Editing a minibinder against tRNA 2-thiouridine synthesizing protein C

The target is tRNA 2-thiouridine synthesizing protein C from Marinagarivorans.

Target sequence: MQPCDLLFIFRHSPYGSSLGREGLEAALAAGAFEQNMAILFLDDGVFQLISNQAAEAIQRKSHQKMSAALPLFGIDTLYAASDSLKARNLDADATTLDVQLLSTDEIRTLMNSAKTVLSF

Starting binder sequence: SPEEDEKLFKKLREIAEIKHKVLHGEPTEEEEKELDEIVRRHLAKGKRLGLSPIQILLGIFRAIQ

Co-folded model of the target and the binder:
């Protein structure tokens, strides 16, 4: 786990609000300008890591497509909260993105070491 | 400076095209013109308002659906 200048925390599901989209767009923009950054999926944000079987909804399908584009925007340090996945009965091996799972203690360390934390 | 402006335009246009390709595939000739207009408009507005390059890109991302 590496320290970063800019930590994005995604706390919201890709459904029901614009915060998931807004956070993803902000992270992609920062990545496009080569910021030393990471993304942490926490709480309901872990739903952004799960394939949507009813992905015919335009917003949900485009969110999944843009999430898959994170490496194209220079963003390859992705974390997910192990306890958030477990609490939601989500399979850590079935996530759609290559994430490193973090414990609560590791998350605390990550958040304390980041120069700037942005939560969405 | 005109040189800095051209460099920023080129970078923003390249990034806008990447988003378009991810969502919609290769742009048509008409879509290329639309991407040019979106980037030019948001760059001009951002310079007028003193926005950072990241803030300008966020506006561009909102315009590309």

The structures and binding effects described here, however plausible, are computed predictions and not measurements.

1. L57→E is predicted to make the binder far less sticky toward the target than the starting design, which is our reference until something beats it. L57, on the binder's third helix, lies against the target's A29 and F33, and with glutamate there the complex cannot be modelled reliably. A methyl group and a phenyl ring offer a carboxylate nothing in return for the water it would shed, which is the likely problem. The leucine stays.

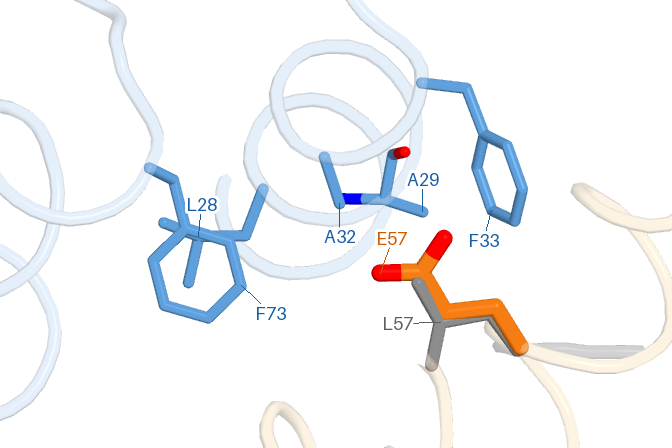
L57→E near the target's A29, A32 and F33, with the old side chain in gray, the new one in orange and target residues in blue. The close-ups each come from a single predicted structure, whose polar contacts are dashed; only those that persist from model to model count as bonds in the text.

2. Against the target, the K19→I form is predicted to perform far worse than the reference. K19, on the binder's first helix, makes a salt bridge to the target's E25 and leans on M66. Isoleucine keeps M66 and reaches F73 but cannot pair with the acid, which takes a hydrogen bond from binder Q65 instead. Elsewhere, binder K11 loses its salt bridge to the target's E34, and binder L23 its backbone hydrogen bond to the target's K65. My reading is that a short, branched side chain fills this site too poorly to make up for those losses. The edit is dropped.

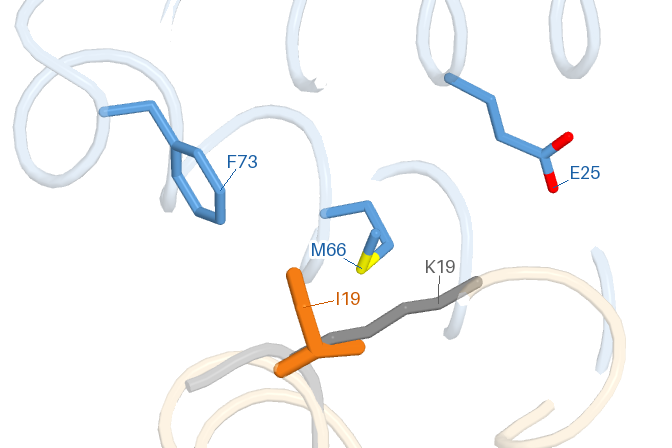
K19→I with the target's E25, M66 and F73.

3. Carrying F61→Y + R62→K, the binder forms a much weaker predicted interaction than the reference does, with no trustworthy binding geometry. Binder F61 sits among the target's E25, L28, A29 and F73, where an added hydroxyl may be hard to accommodate. Binder R62 is close to the target's R21, and lysine would keep that pairing of like charges. Either edit could be responsible, and neither is kept.

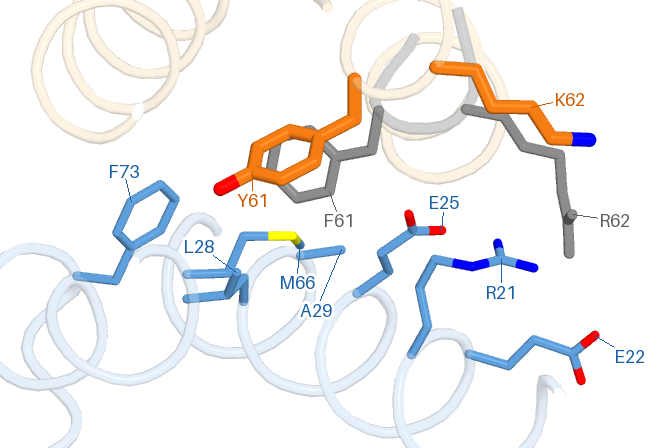
F61→Y + R62→K with the target's R21, E25, L28, A29 and F73.

4. With K11→H + L12→K + L23→F, the modelled complex appears far less stable than the reference and has no well-defined arrangement. In the reference, binder K11 and L12 both touch the target's F33, and K11 also bonds to the backbone of A32 and pairs with E34. At the other end of the helix, binder L23 meets the target's S62, K65 and M66. Shortening residue 11, charging residue 12 and enlarging residue 23 could each do harm, but I cannot separate them. All are discarded.

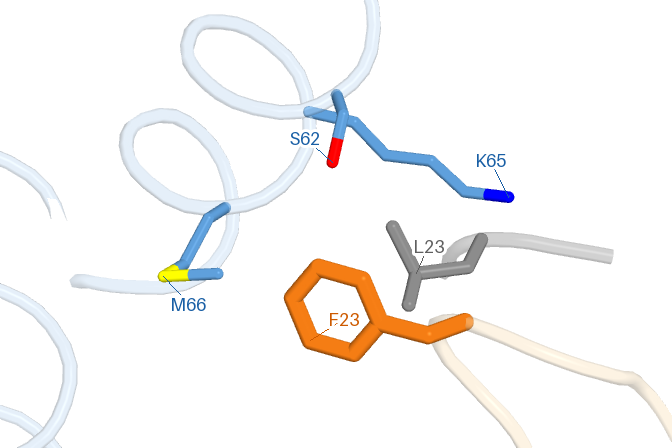
L23→F with the target's S62, K65 and M66.

5. Honestly, the P53→K mutant looks like a wash in the prediction. Binder P53, on the third helix, touches the target's F33, and the lysine does too, while neighboring I54 picks up the target's A30. Presumably the lysine's methylenes stand in for the proline ring and leave its charge in water. With no clear gain, proline stays.

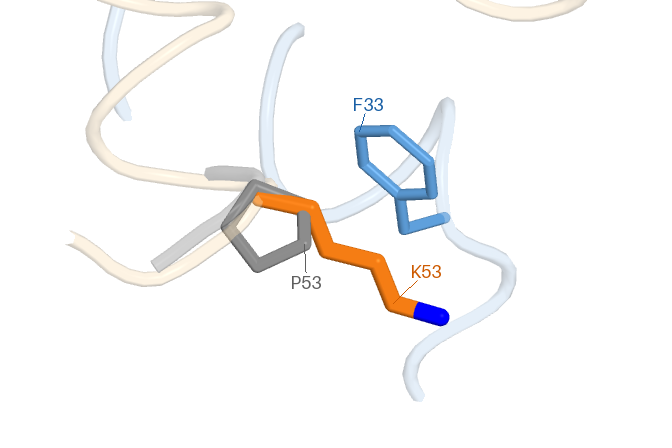
P53→K beside the target's F33.

6. I15→E + L57→K leaves the binder much less sticky by prediction, and no dependable complex emerges. Binder I15 rests against the target's A32, and L57 against A29 and F33, so both edits put charge on a nonpolar surface. Both signs of charge have now fared badly at position 57, although here the glutamate at 15 may share the blame. The reference is unchanged.

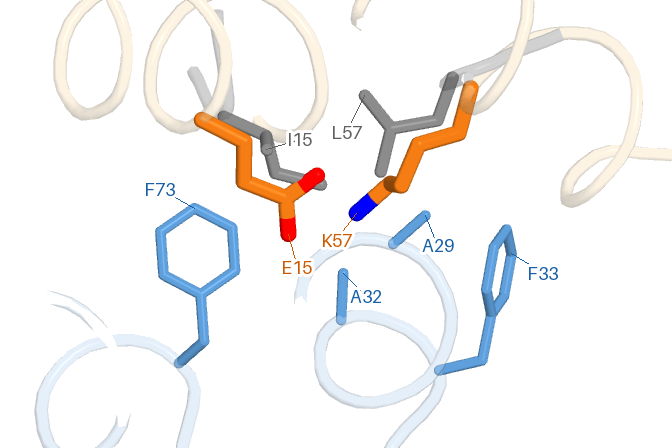
I15→E + L57→K with the target's A29, A32, F33 and F73.

7. The I15→V + K19→F form performs better against the target than the reference in the calculation. Binder V15 keeps the contact with the target's A32 and adds F73. F19 gives up the salt bridge to E25 but lies against the target's L28, M66 and F73. Binder Q65 hydrogen-bonds to E25, binder I54 gains A30, and binder V22 lets go of M66. So the salt bridge is dispensable, and a flat ring seems to cover this hydrophobic patch better than isoleucine did. The smaller valine may help, and the credit belongs to the pair. This mutant becomes the reference.

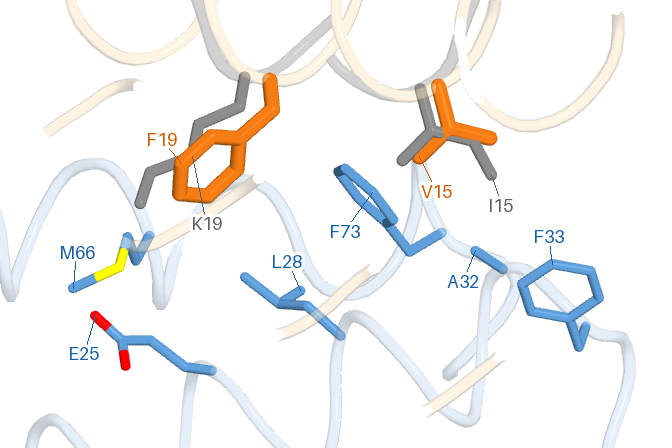
I15→V + K19→F with the target's E25, L28, A32, M66 and F73.

8. With H24→F, the binder's computed interaction with the target is stronger than that of the reference. Neither histidine nor phenylalanine at this first-helix position makes a lasting contact with the target, so the contacts do not explain the gain. An effect on the binder's own fold is possible, but that is a guess. F24 joins the reference.

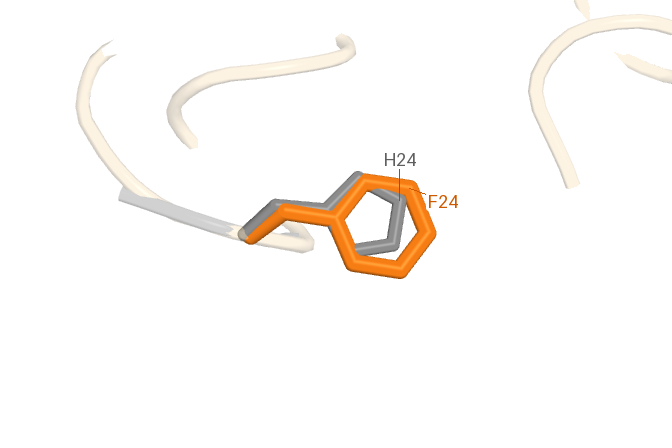
H24→F, with no target residue close enough to be drawn.

9. Carrying V15→L, the complex is predicted to be less stable than the reference. Leucine touches the same target residues as valine, A32 and F73, but binder L23 loses its backbone hydrogen bond to the target's K65. The longer side chain may nudge the first helix enough to be felt two turns away. Valine is retained.

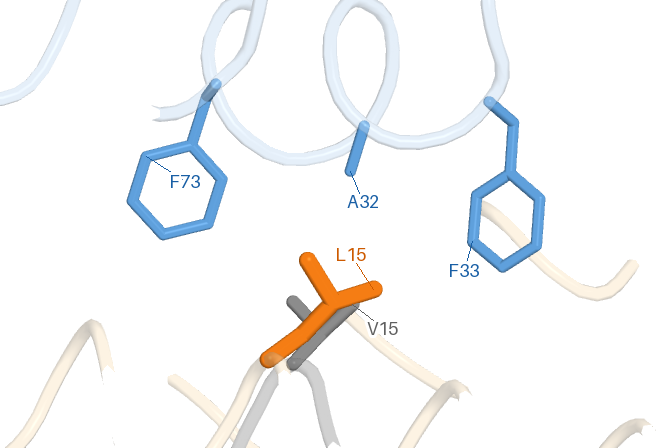
V15→L with the target's A32, F33 and F73.

10. The F19→W + P53→L + F61→I mutant looks like a long step backward in the modelling, which finds no convincing way to seat it. Binder F19 and F61 both meet the target's L28, and these edits enlarge one ring and remove the other. The proline next to the target's F33 changes at the same time. Reshaping the aromatic pair is a plausible cause, but no single edit is isolated, and none goes forward.

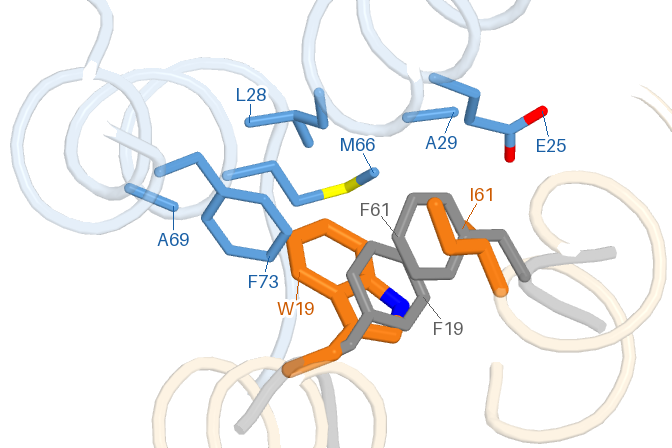
F19→W + F61→I with the target's E25, L28, A29, M66 and F73.

11. V22→A + L23→F + I54→T sharply reduces the binder's predicted stickiness, and its placement on the target becomes uncertain. In the reference, binder V22 touches the target's K65 and A69, L23 meets S62 and K65, and I54 spreads across A29, A30, F33 and Q35. Alanine and threonine both take away hydrophobic surface, which probably matters. L23→F has now appeared in two poor mutants, though never alone. The reference stands.

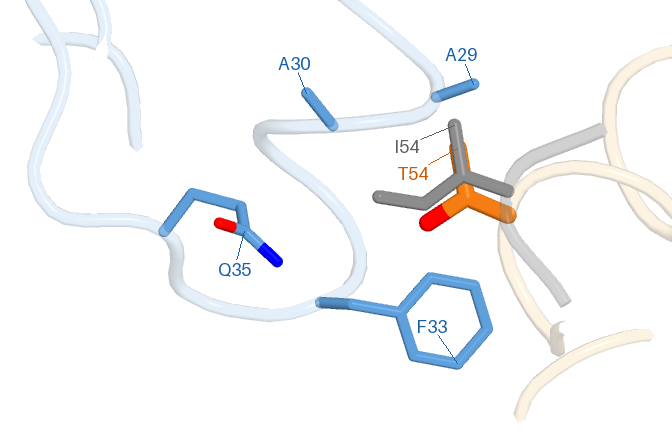
I54→T with the target's A29, A30, F33 and Q35.

12. Against the target, the I18→K + L58→I + I60→V form is expected to outperform the reference. Binder K18 keeps the isoleucine's contact with the target's F73 and adds a hydrogen bond to the backbone of L72. Lysine suits such a site, with a nonpolar stem for the ring and an amine for a carbonyl. On the third helix, residue 58 shifts from the target's E25 to A26, while residue 60 has no persistent target contact before or after. The new hydrogen bond is the tempting explanation, but it is not tested alone. All three edits enter the reference.

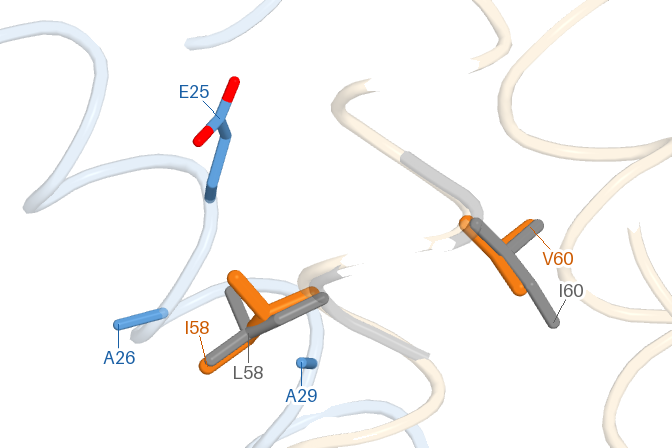
L58→I + I60→V with the target's E25, A26 and A29.

13. Carrying K11→V, the binder makes a weaker predicted interaction than the reference. Valine still touches the target's F33, but the lysine's hydrogen bond to the backbone of A32 is gone. This single edit suggests that hydrophobic contact is only part of the job at position 11, and that the long reach and terminal amine count too. Lysine stays.

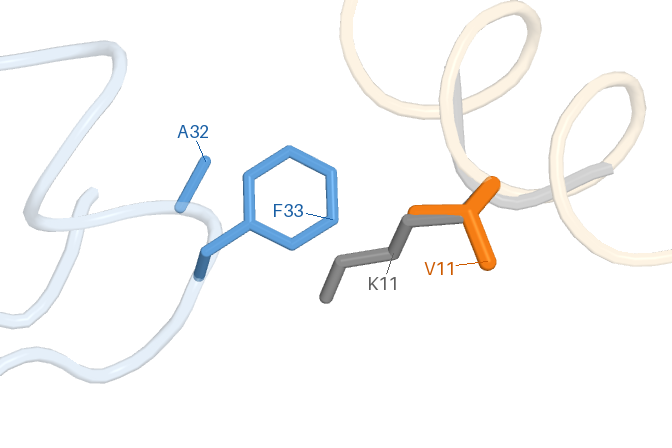
K11→V with the target's A32 and F33.

14. With P53→L, the computed complex appears far less stable than the reference, and no reliable binding mode is found. The proline's only partner is the target's F33, which ought to welcome a leucine, so the contacts give no ready explanation. Lysine was tolerated here in the starting design, which argues against a strict need for proline; perhaps leucine's branched bulk fits badly. This edit alone might also account for mutant 10. It is not kept.

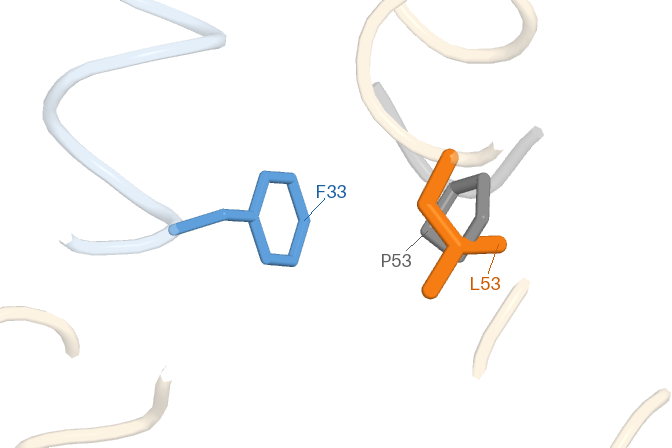
P53→L beside the target's F33.

15. The K11→E + I54→M mutant looks like a big step backward in predicted binding. Binder E11 holds on to neither A32 nor F33 of the target, and a carboxylate cannot donate the hydrogen bond that lysine did. M54 keeps the target's A29, A30 and F33 but loses Q35. Binder L8 and L12 both come off F33, and L23 loses its backbone bond to K65. New contacts from binder L23, I58 and F61 to the target's M66, A29 and F73, respectively, evidently do not compensate. The first helix seems to lose its grip, and both edits are dropped.

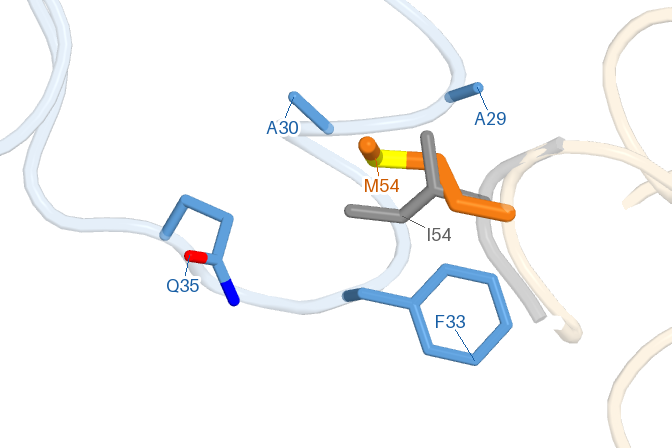
I54→M with the target's A29, A30, F33 and Q35.

16. F19→W + I54→M makes the binder less sticky than the reference in the prediction. Tryptophan meets the same target residues as phenylalanine, L28, M66 and F73, so its extra size brings no new partner. M54 again lacks the contact with Q35, binder L12 again leaves the target's F33, and binder F61 again gains F73. The repetition points to methionine as the cause of those shifts. The milder loss here also suggests that K11→E did much of the damage in mutant 15, though neither edit in this pair is isolated. Neither is kept.

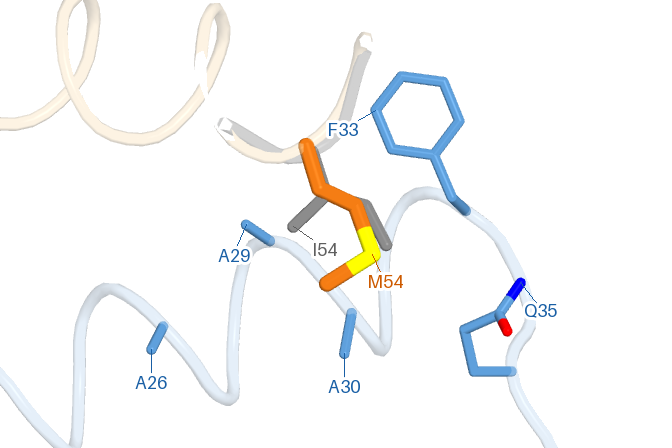
I54→M with the target's A26, A29, A30, F33 and Q35.

The best design overall is mutant 12, which carries I15→V + I18→K + K19→F + H24→F + L58→I + I60→V. It is predicted to bind far better than the starting design, and its interface is modelled with confidence.

Final binder sequence: SPEEDEKLFKKLREVAEKFHKVLFGEPTEEEEKELDEIVRRHLAKGKRLGLSPIQILIGVFRAIQ

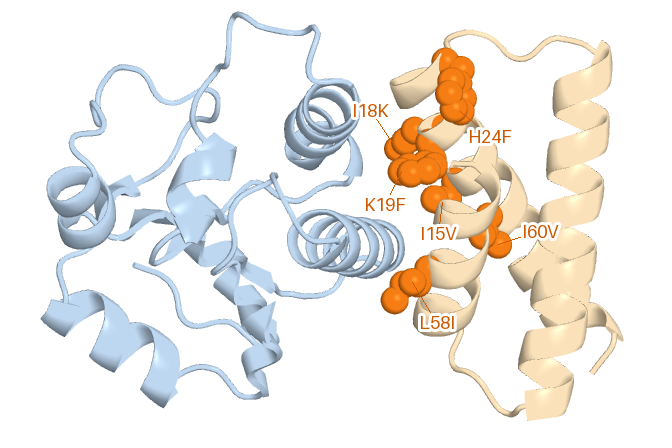
The whole final complex, with the target in pale blue, the binder in pale orange and the side chains that differ from the start as orange spheres.

For this target, the predictions favor close-fitting nonpolar side chains on the binder's first and third helices. The target's F33 is surrounded by binder L8, K11, L12, P53, I54 and L57, with I54 and L57 also covering A29. Leucine at 57 has the most direct support, and isoleucine at 54 belongs to every favored design. Around the target's L28, M66 and F73, the preferred combination is a compact valine at binder position 15 with phenylalanines at 19 and 61. Binder V22 and L23 continue the interface to the target's K65 and A69, and I58 covers A26.

Polar groups are favored where they find a partner. Lysines at binder positions 11 and 18 lie against the target's F33 and F73 while bonding to its backbone, and binder R62 and Q65 engage the target's E25. Phenylalanine at 24 is favored too, for reasons the interface does not reveal.

The predictions argue against charge at binder position 57, against removing the lysine at 11, and against leucine at 15 or 53 and isoleucine at 19. Replacements at 12, 22, 23, 54, 61 and 62 fared poorly only in combinations, so those warnings are softer. Adding hydrophobic bulk is not enough here, and shape appears to matter as much.